Designing a nanobody against an SRPBCC family protein

The binder covers a surface made mostly of loops on an SRPBCC family protein from Pseudomonadota. A glycine-rich turn lies beside a proline-rich stretch, flanked by another loop and part of a helix. All structures and binding outcomes here are computed, and none has been checked by experiment.

Target sequence: MTTVNVSETVAASADDVWRIISDFGGVEPNEMIAGCTVDGEGVGAVRTITLNGGGEIIESLESHDNSAQVFSYAIINDCPLPVKNYLSTVKVSDDGNGGATVDWSSTFEAAGAPEDTVVDLIKGVYKGGIARVRSKLGL

Starting nanobody: EVQLVESGGGLVQAGGSLRLSCVASGIFSGKYATAWYRQPPGNERDWVATIFPTITLYADSVKGRFTVSRDNAKNTLYLQMNSLEPEDTATYYCWDKKRDIWGQGTLVTVSS

Co-folded model of the target and the binder:
């Protein structure tokens, strides 16, 4: 079992960061992603992320707690990424200085590339996601 | 029953180039991660490169010398190997993540 942890601060309140990062269907197109659709709301909602080169990543919202500002999601299909049994947790907390700390972690099995290569890939995805939160906040 | 068939191996002198192919017999899903591995004589199978729809990953030992690509219309995965070294001598295998299947391998021998 492989674990990834990324922790970064964002110069905005925890509530503002949470509102953006906890939007399960808020995945926007980029170089890798062609689009995202979501079916349902709250725990048990399923998002389908379509990749530009083809294939899909289908994820279910496994837990969501607005007061603790934490949610978790899992990949539920045999997806094109070099991972199996992927489960991720995103937690937002007050950094004590008027900003927020985003803790983005996951557990998975690397499949089709060495563990450290897959770890670096996943860390890049999380850092990109946090950078997008900053952009949406005008930071 | 999908099978992966590698070809393009052979004997080449150090500094030379080879291009390997991996073709699926039957239905080949080119939209998922596929990879090249190699097994040097008497050693474990080592990862070489992985391609999925929008990015590629390379082992440090081959980065800058090897290029993986995929032609979805032909259900074919390629490995372009340049600046070959004797340490690249191995049987090269392709692997399909979707079905967790391997090809039979193609032998590459790099002579000094």
């Amino acid at each position: 079992m492989t674990t990834v942890n990324v922790s970064e601060t964002v110069a905005a309140s925890a509530d503002d960061v949470w509102r953006i990062i906890s939007d399960f269907g808020g995945v926007e197109p980029n170089e890798m992603i062609a689009g995202c659709t979501v079916d349902g709301e709250g725990v048990g909602a399923v998002r389908t992320i379509t990749l530009n080169g083809g294939g899909e990543i289908i994820e279910s919202l496994e837990s969501h707690d607005n007061s603790a500002q934490v949610f978790s999601y899992a990949i539920i299909n045999d997806c094109p990424l070099p991972v199996k049994n992927y489960l991720s947790t995103v937690k937002v907390s007050d950094d004590g200085n008027g900003g927020a700390t985003v803790d983005w972690s996951s557990t998975f099995e690397a499949a089709g590339a060495p563990e450290d290569t897959v770890v670096d890939l996943i860390k890049g995805v999380y850092k990109g996601g946090i950078a997008r939160v900053r952009s949406k906040l005008g930071l | 029953e999908v099978q992966l068939v590698e070809s393009g191996g052979g004997l080449v002198q150090a500094g030379g180039s080879l291009r390997l192919s991996c073709v699926a017999s039957g239905i080949f899903s080119g939209k998922y991660a596929t990879a090249w591995y190699r097994q040097p004589p008497g050693n474990e199978r080592d990862w070489v490169a992985t391609i999925f729809p929008t990015i590629t990953l390379y082992a440090d030992s081959v980065k800058g010398r090897f290029t993986v690509s995929r032609d979805n219309a032909k259900n074919t995965l390629y490995l372009q190997m340049n600046s070959l070294e004797p340490e690249d001598t191995a049987t090269y295998y392709c692997w399909d993540k979707k079905r967790d299947i391997w090809g039979q391998g193609t032998l590459v021998t790099v002579s000094s």

Numbering runs sequentially along each chain and follows no antibody scheme. Each round mutates the working design, meaning the best binder so far, and is judged against it.

Is Pro53Leu/Lys97Tyr/Asp100Tyr predicted to weaken or strengthen binding? It weakens it, leaving no reliable pose, so the starting design stays. In CDR3, Lys97 forms a salt bridge with target Asp78 and hydrogen bonds to the backbone of target Cys79 and Leu81, a set that tyrosine cannot reproduce. That loss is a plausible cause, but CDR2's Pro53 also rests on the target, while Asp100 only grazes it.

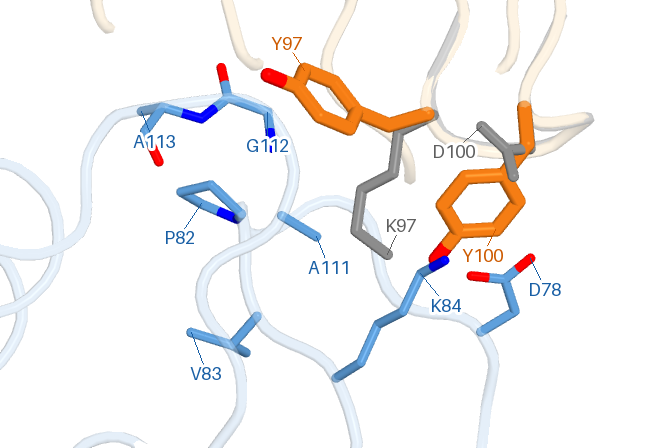
Lys97Tyr and Asp100Tyr, laid onto the earlier pose near target Asp78, Pro82 and Lys84, with old side chains gray, new ones orange and target residues blue. The close-ups each come from a single predicted structure, whose polar contacts are dashed; the discussion ignores those that don't recur across predictions.

What does Ala33Arg/Thr54Arg do to predicted affinity? It lowers it, and the pair is dropped. Ala33 in CDR1 makes a backbone hydrogen bond with target Pro80, and Thr54 lies against target Met32 and Asn52. Long, charged arginines may not fit so close in, though the variant's placement is too uncertain to tell.

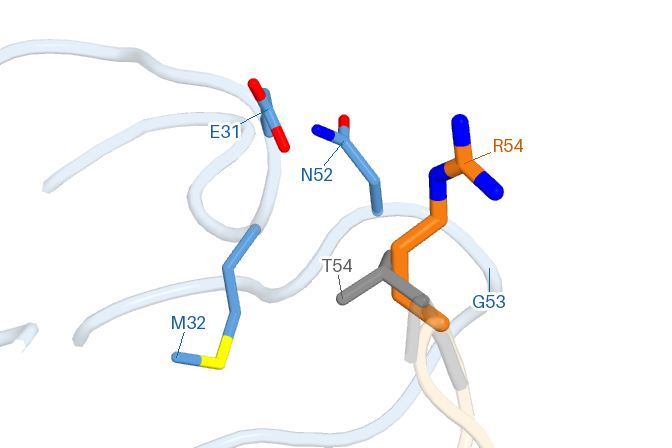
Thr54Arg beside target Glu31, Met32, Asn52 and Gly53.

How is Tyr32Leu/Trp95Ile expected to affect the interaction? It loosens it, and no dependable complex emerges. The binder's Tyr32 covers target Asp78, Cys79 and Pro80, while Trp95 lies on target Gly112. Losing both flat rings may remove too much surface, and both are retained.

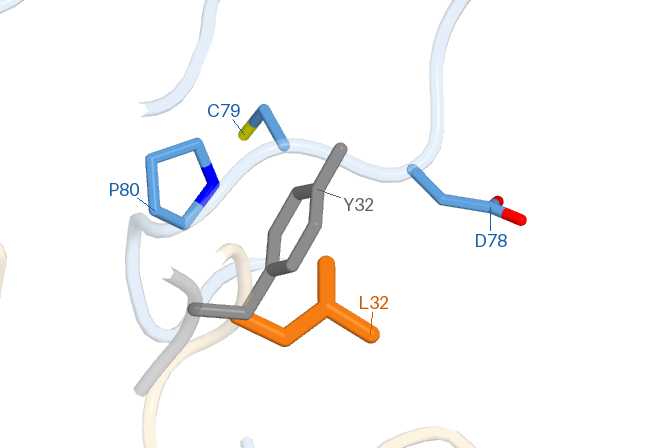
Tyr32Leu beside target Asp78, Cys79 and Pro80.

Would Pro53Arg/Lys98Arg count as affinity-maturing in the model? No, it erodes affinity and is discarded without a settled pose. Lys98Arg conserves a charge that only brushes target Asp78. Suspicion falls more on Pro53Arg, which puts a long side chain where a compact ring meets target Gly53, Gly54 and Pro80.

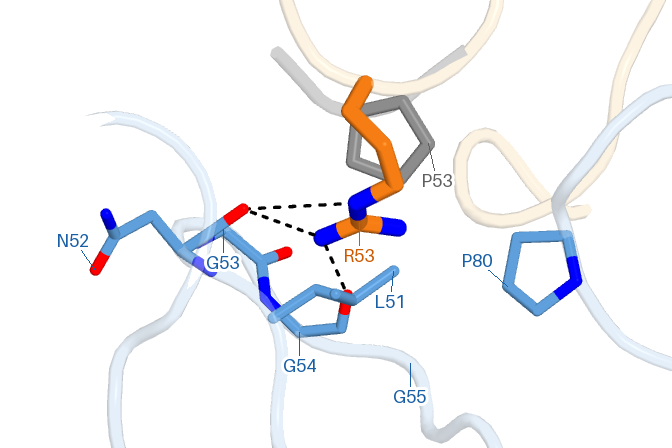
Pro53Arg near target Gly53, Gly54 and Pro80.

What outcome for binding would you anticipate from Tyr32Trp/Phe52Trp? The prediction is a decline, so the starting design stands. Phe52 in CDR2 sits against target Leu81, Pro82 and Leu121, and Tyr32 against the same proline-rich loop. Larger rings could crowd either spot, but the variant docks too uncertainly to show which.

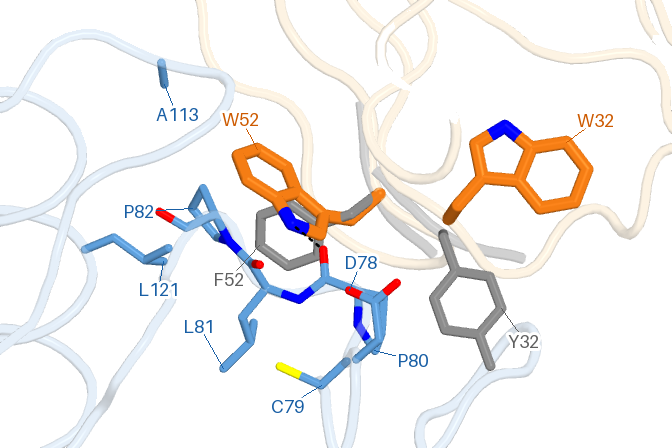
Phe52Trp and Tyr32Trp near target Pro80, Leu81, Pro82 and Leu121.

Does Tyr32Glu/Pro53Ser lose or gain predicted affinity? It gains a great deal and becomes the working design. Ser53 contacts target Leu51 and hydrogen bonds to the backbone of target Gly53. Unlike proline, serine can donate hydrogen bonds, which suits an exposed glycine turn. It is the likelier contributor, since Glu32 makes no lasting contact. The gain comes despite losing Lys97's salt bridge and Ile55's contact with target Leu121.

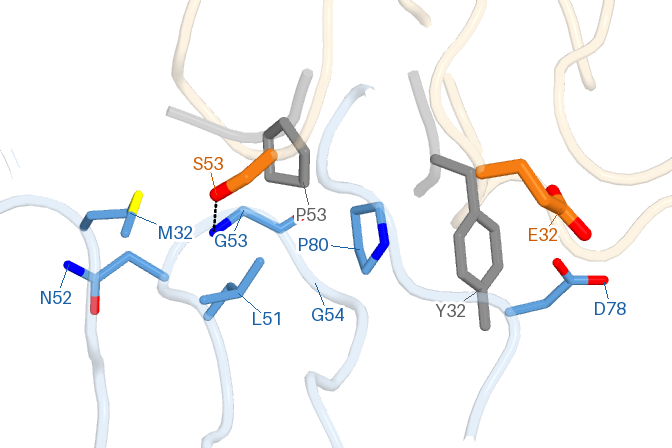
Pro53Ser and Tyr32Glu near target Leu51, Gly53, Asp78 and Pro80.

Does Phe52Asn/Leu57Ile/Lys98Pro weaken or strengthen modelled binding? It weakens it sharply, yields no trustworthy pose and is rejected. Asparagine is a small, polar substitute for a ring covering target Pro80, Leu81, Pro82 and Leu121. Leu57 on target Thr117 and Lys98 on target Asp78 change too, and proline could distort CDR3, so the cause is unresolved.

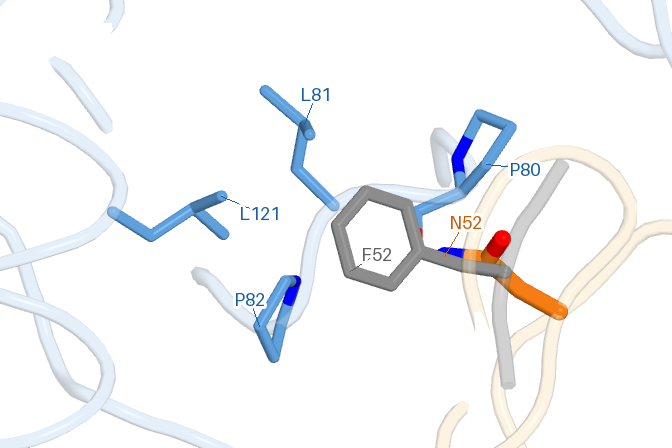
Phe52Asn facing target Pro80, Leu81, Pro82 and Leu121.

What does Lys31Ser/Ala33Asn do to computed affinity? It raises it, and both mutations carry forward. Ala33 by now only skims target Pro80, whereas Asn33 packs against it and hydrogen bonds to its backbone, a natural role for a short amide. Ser31 keeps little of lysine's contact with target Gly55. The binder's Tyr37 and Thr54 gain bonds to the target backbone, Lys97 loses one, and Ser53 switches from target Gly53 to Asn52, so the benefit may be distributed.

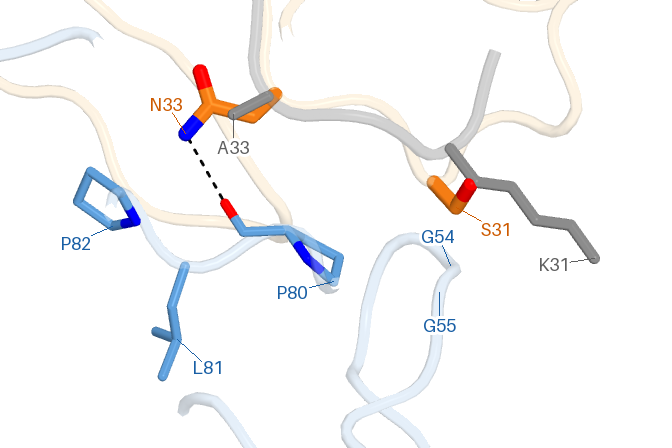
Lys31Ser and Ala33Asn near target Gly54, Gly55 and Pro80.

What should Ala35Tyr/Phe52His/Thr54Asp do to the modelled interaction? It loosens it greatly, leaving no credible pose, and is abandoned. Tyrosine adds bulk where Ala35 just reaches target Gly112, histidine makes the ring at 52 polar, and aspartate brings negative charge near target Glu31. Any of these could contribute.

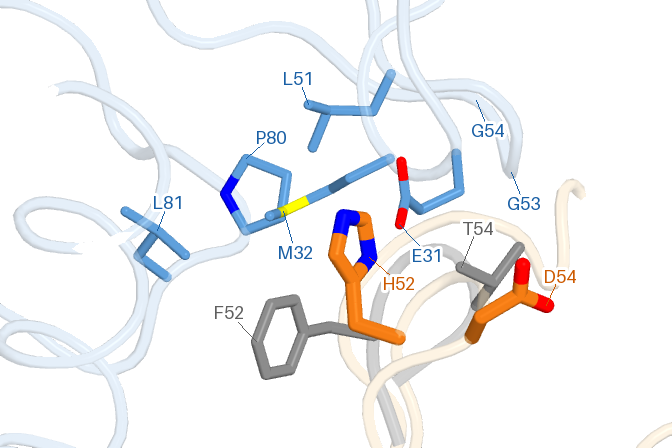
Phe52His and Thr54Asp near target Glu31, Met32, Pro80 and Leu81.

Is Ser31Val/Thr50Ser predicted to mature affinity? No, affinity stays flat and the working design is unchanged. Ser50 preserves threonine's hydrogen bond to the backbone of target Gly112, and Val31 gives up only faint contacts. As the pose shifts, Asn33 trades its bond to target Pro80 for bonds to Asp78 and Cys79, apparently an even exchange.

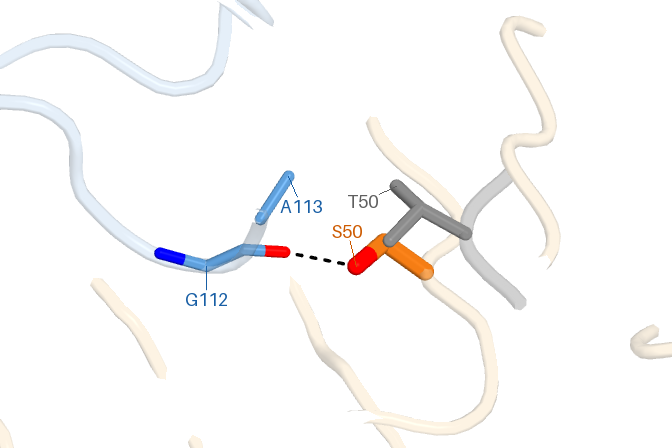
Thr50Ser beside target Gly112 and Ala113.

If you tried Ser31Ile/Thr50Asn, what would you expect for binding? Essentially no change is predicted, and the pair is set aside. Ile31, like serine, only skirts the target's glycine turn. Asn50 loses the bond to target Gly112, but the binder's Arg70 gains one to target Gly53, which may compensate.

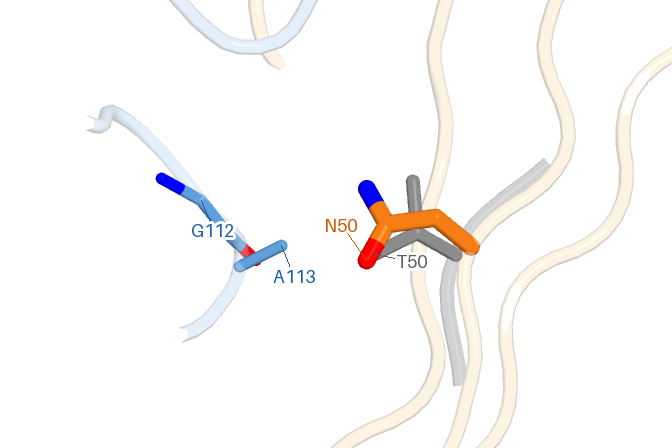
Thr50Asn beside target Gly112 and Ala113.

Is Gly30Leu/Ile55Met expected to lose or gain affinity? Neither, so it is not adopted. Position 30 has no stable contact either way, and Met55 rests on target Met32 as isoleucine does, one hydrophobic side chain standing in for another. Hydrogen bonds elsewhere reshuffle without evident benefit.

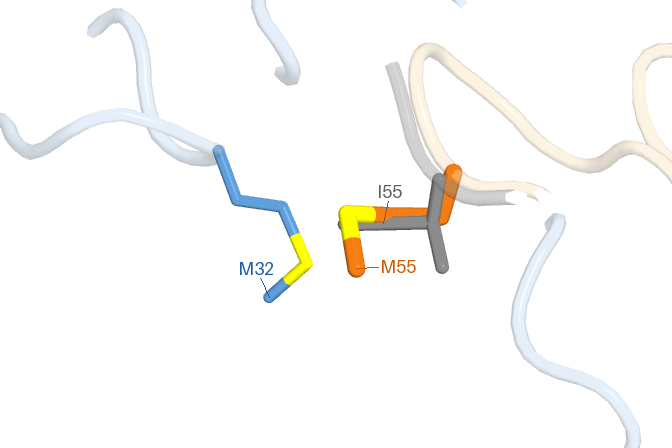
Ile55Met beside target Met32.

In the model, does Ser31Glu/Phe52Leu/Ser53Arg weaken or strengthen binding? It weakens it and is rejected. Leu52 still meets the proline-rich loop but no longer reaches target Leu121. Arg53 lies across target Gly54, Gly55 and Pro80 without serine's hydrogen bond, and the binder's Glu31 finds no steady partner. The pose moves, separating Asn33 from target Pro80 and bringing the binder's Glu32 near target Asp78, where like charges probably repel.

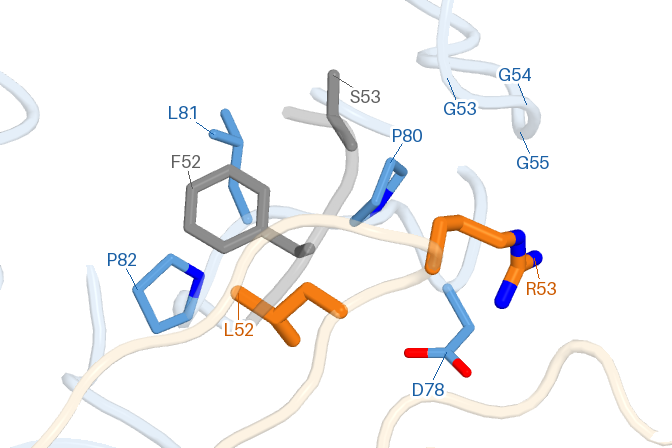
Phe52Leu and Ser53Arg near target Gly54, Gly55, Pro80 and Leu81.

What does Ser31Phe/Thr54Ile do to expected affinity? Nothing meaningful, and the working design stays. Phe31 hardly reaches the target despite its size. Ile54 exchanges threonine's hydrogen bond to the backbone of target Glu31 for packing against target Glu31, Met32 and Asn52, which suggests that the bond is dispensable.

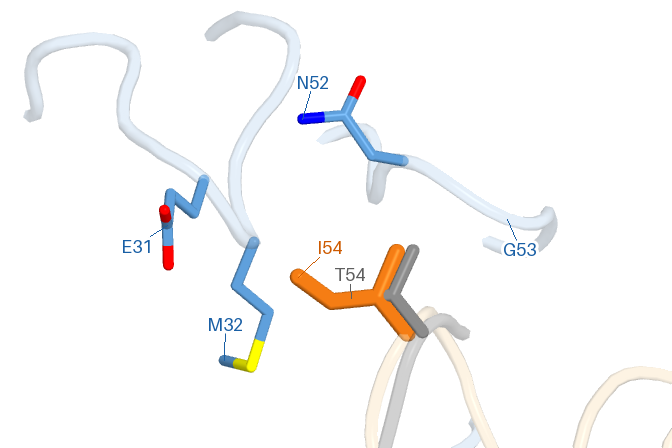
Thr54Ile beside target Glu31, Met32 and Asn52.

How does Glu32Tyr/Thr54Ser/Ile55Thr affect the predicted interaction? It tightens it, and all three mutations carry forward. Where glutamate has no steady contact, the restored Tyr32 lies on target Gly54, Gly55 and Pro80, a different footprint from its original one. The smaller Ser54 and Thr55 make only glancing contact, while Ser53 now bonds to the backbone of target Gly53 and Gly54 in place of Asn52. A closer fit around the turn may explain the gain, though no single mutation can be credited.

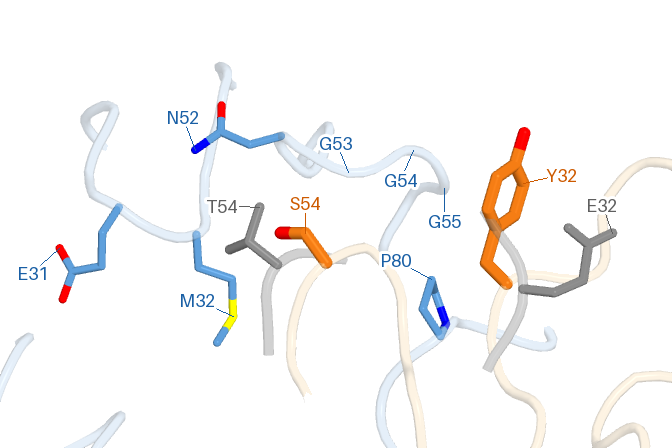
Glu32Tyr and Thr54Ser near target Gly53, Gly54, Gly55 and Pro80.

Would the model class Asn33Arg/Ala35Leu as affinity-maturing? No, it erodes affinity severely and is dropped. Arg33 bonds to the backbone of target Asp78 instead of Pro80, and Leu35 presses on target Gly112, which alanine merely grazes. Ser53 loses its hold on target Gly53 and Gly54, so the added bulk may displace the binder, even though new contacts form.

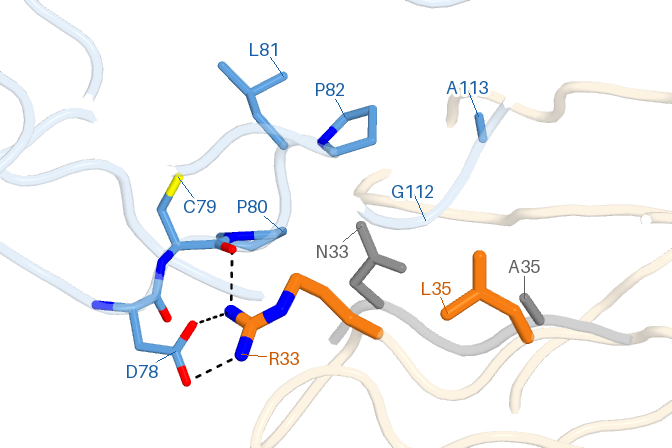
Asn33Arg and Ala35Leu near target Asp78, Pro80 and Gly112.

What would you anticipate for binding with Phe28Ile/Ser29Phe/Gly30Leu? The model shows essentially no change, so these are not kept. None of these CDR1 positions engages the target steadily before or after, and a new contact between Trp95 and target Ala111 brings no clear benefit.

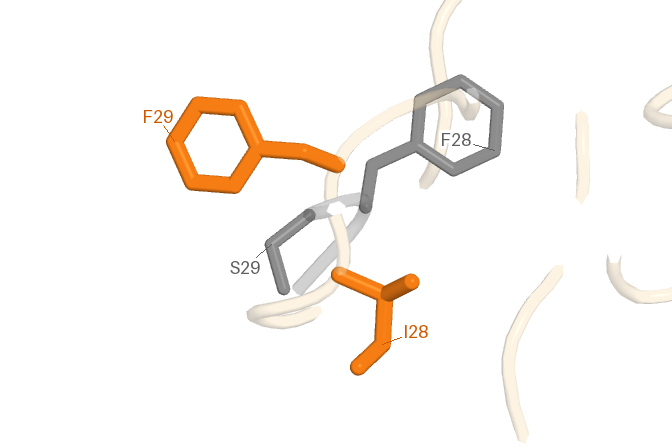
Phe28Ile and Ser29Phe, with no target residue close enough to be drawn.

Does Tyr32Leu/Ser54Asp lose or gain computed affinity? Neither, and the working design stands. Leu32 keeps contact with target Gly54 and Pro80 but not Gly55, while Asp54 settles more fully against target Gly53. Both residues appear in earlier losing variants, so their partner mutations or the different background probably matter there.

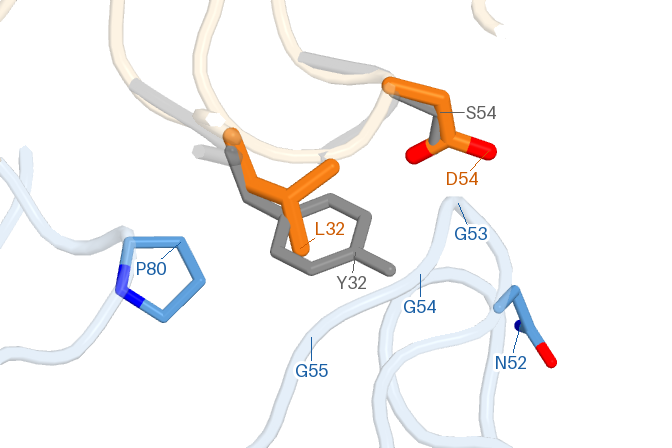
Tyr32Leu and Ser54Asp near target Gly53, Gly54 and Pro80.

The best design overall comes from round 15. It differs from the start by Lys31Ser/Ala33Asn/Pro53Ser/Thr54Ser/Ile55Thr and is predicted to bind far better, with a confidently modelled interface.

Final nanobody: EVQLVESGGGLVQAGGSLRLSCVASGIFSGSYNTAWYRQPPGNERDWVATIFSSTTLYADSVKGRFTVSRDNAKNTLYLQMNSLEPEDTATYYCWDKKRDIWGQGTLVTVSS

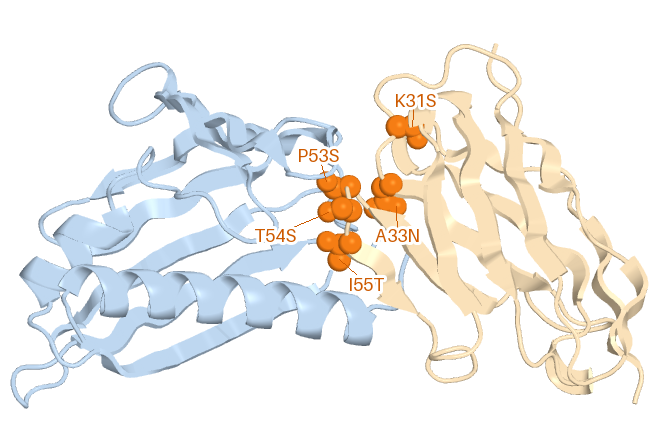
The final complex, with the target pale blue, the binder pale orange and side chains that differ from the start as orange spheres.

The predictions favor a binder that pairs small polar side chains with the target's exposed backbone: Ser53 at target Gly53 and Gly54, and Asn33 at target Pro80. They favor Phe52 on the hydrophobic patch around target Leu81, Pro82 and Leu121, and tyrosine or leucine at 32 over target Gly54 and Pro80. Lys97 supplies a positive charge for target Asp78 and bonds to the neighboring backbone. Trp47, Thr50 and Trp95 hold the target's Gly112 loop, and Leu57 meets target Thr117, though of these only position 50 is shown to accept substitutes. Binder positions 28 to 31, 54 and 55 look comparatively tolerant.

The changes to avoid are arginine at 33, leucine or arginine at 53, bulk at 35 and replacement of Phe52. Each appears only in variants predicted to bind worse, but always alongside other mutations, so the individual blame remains an inference.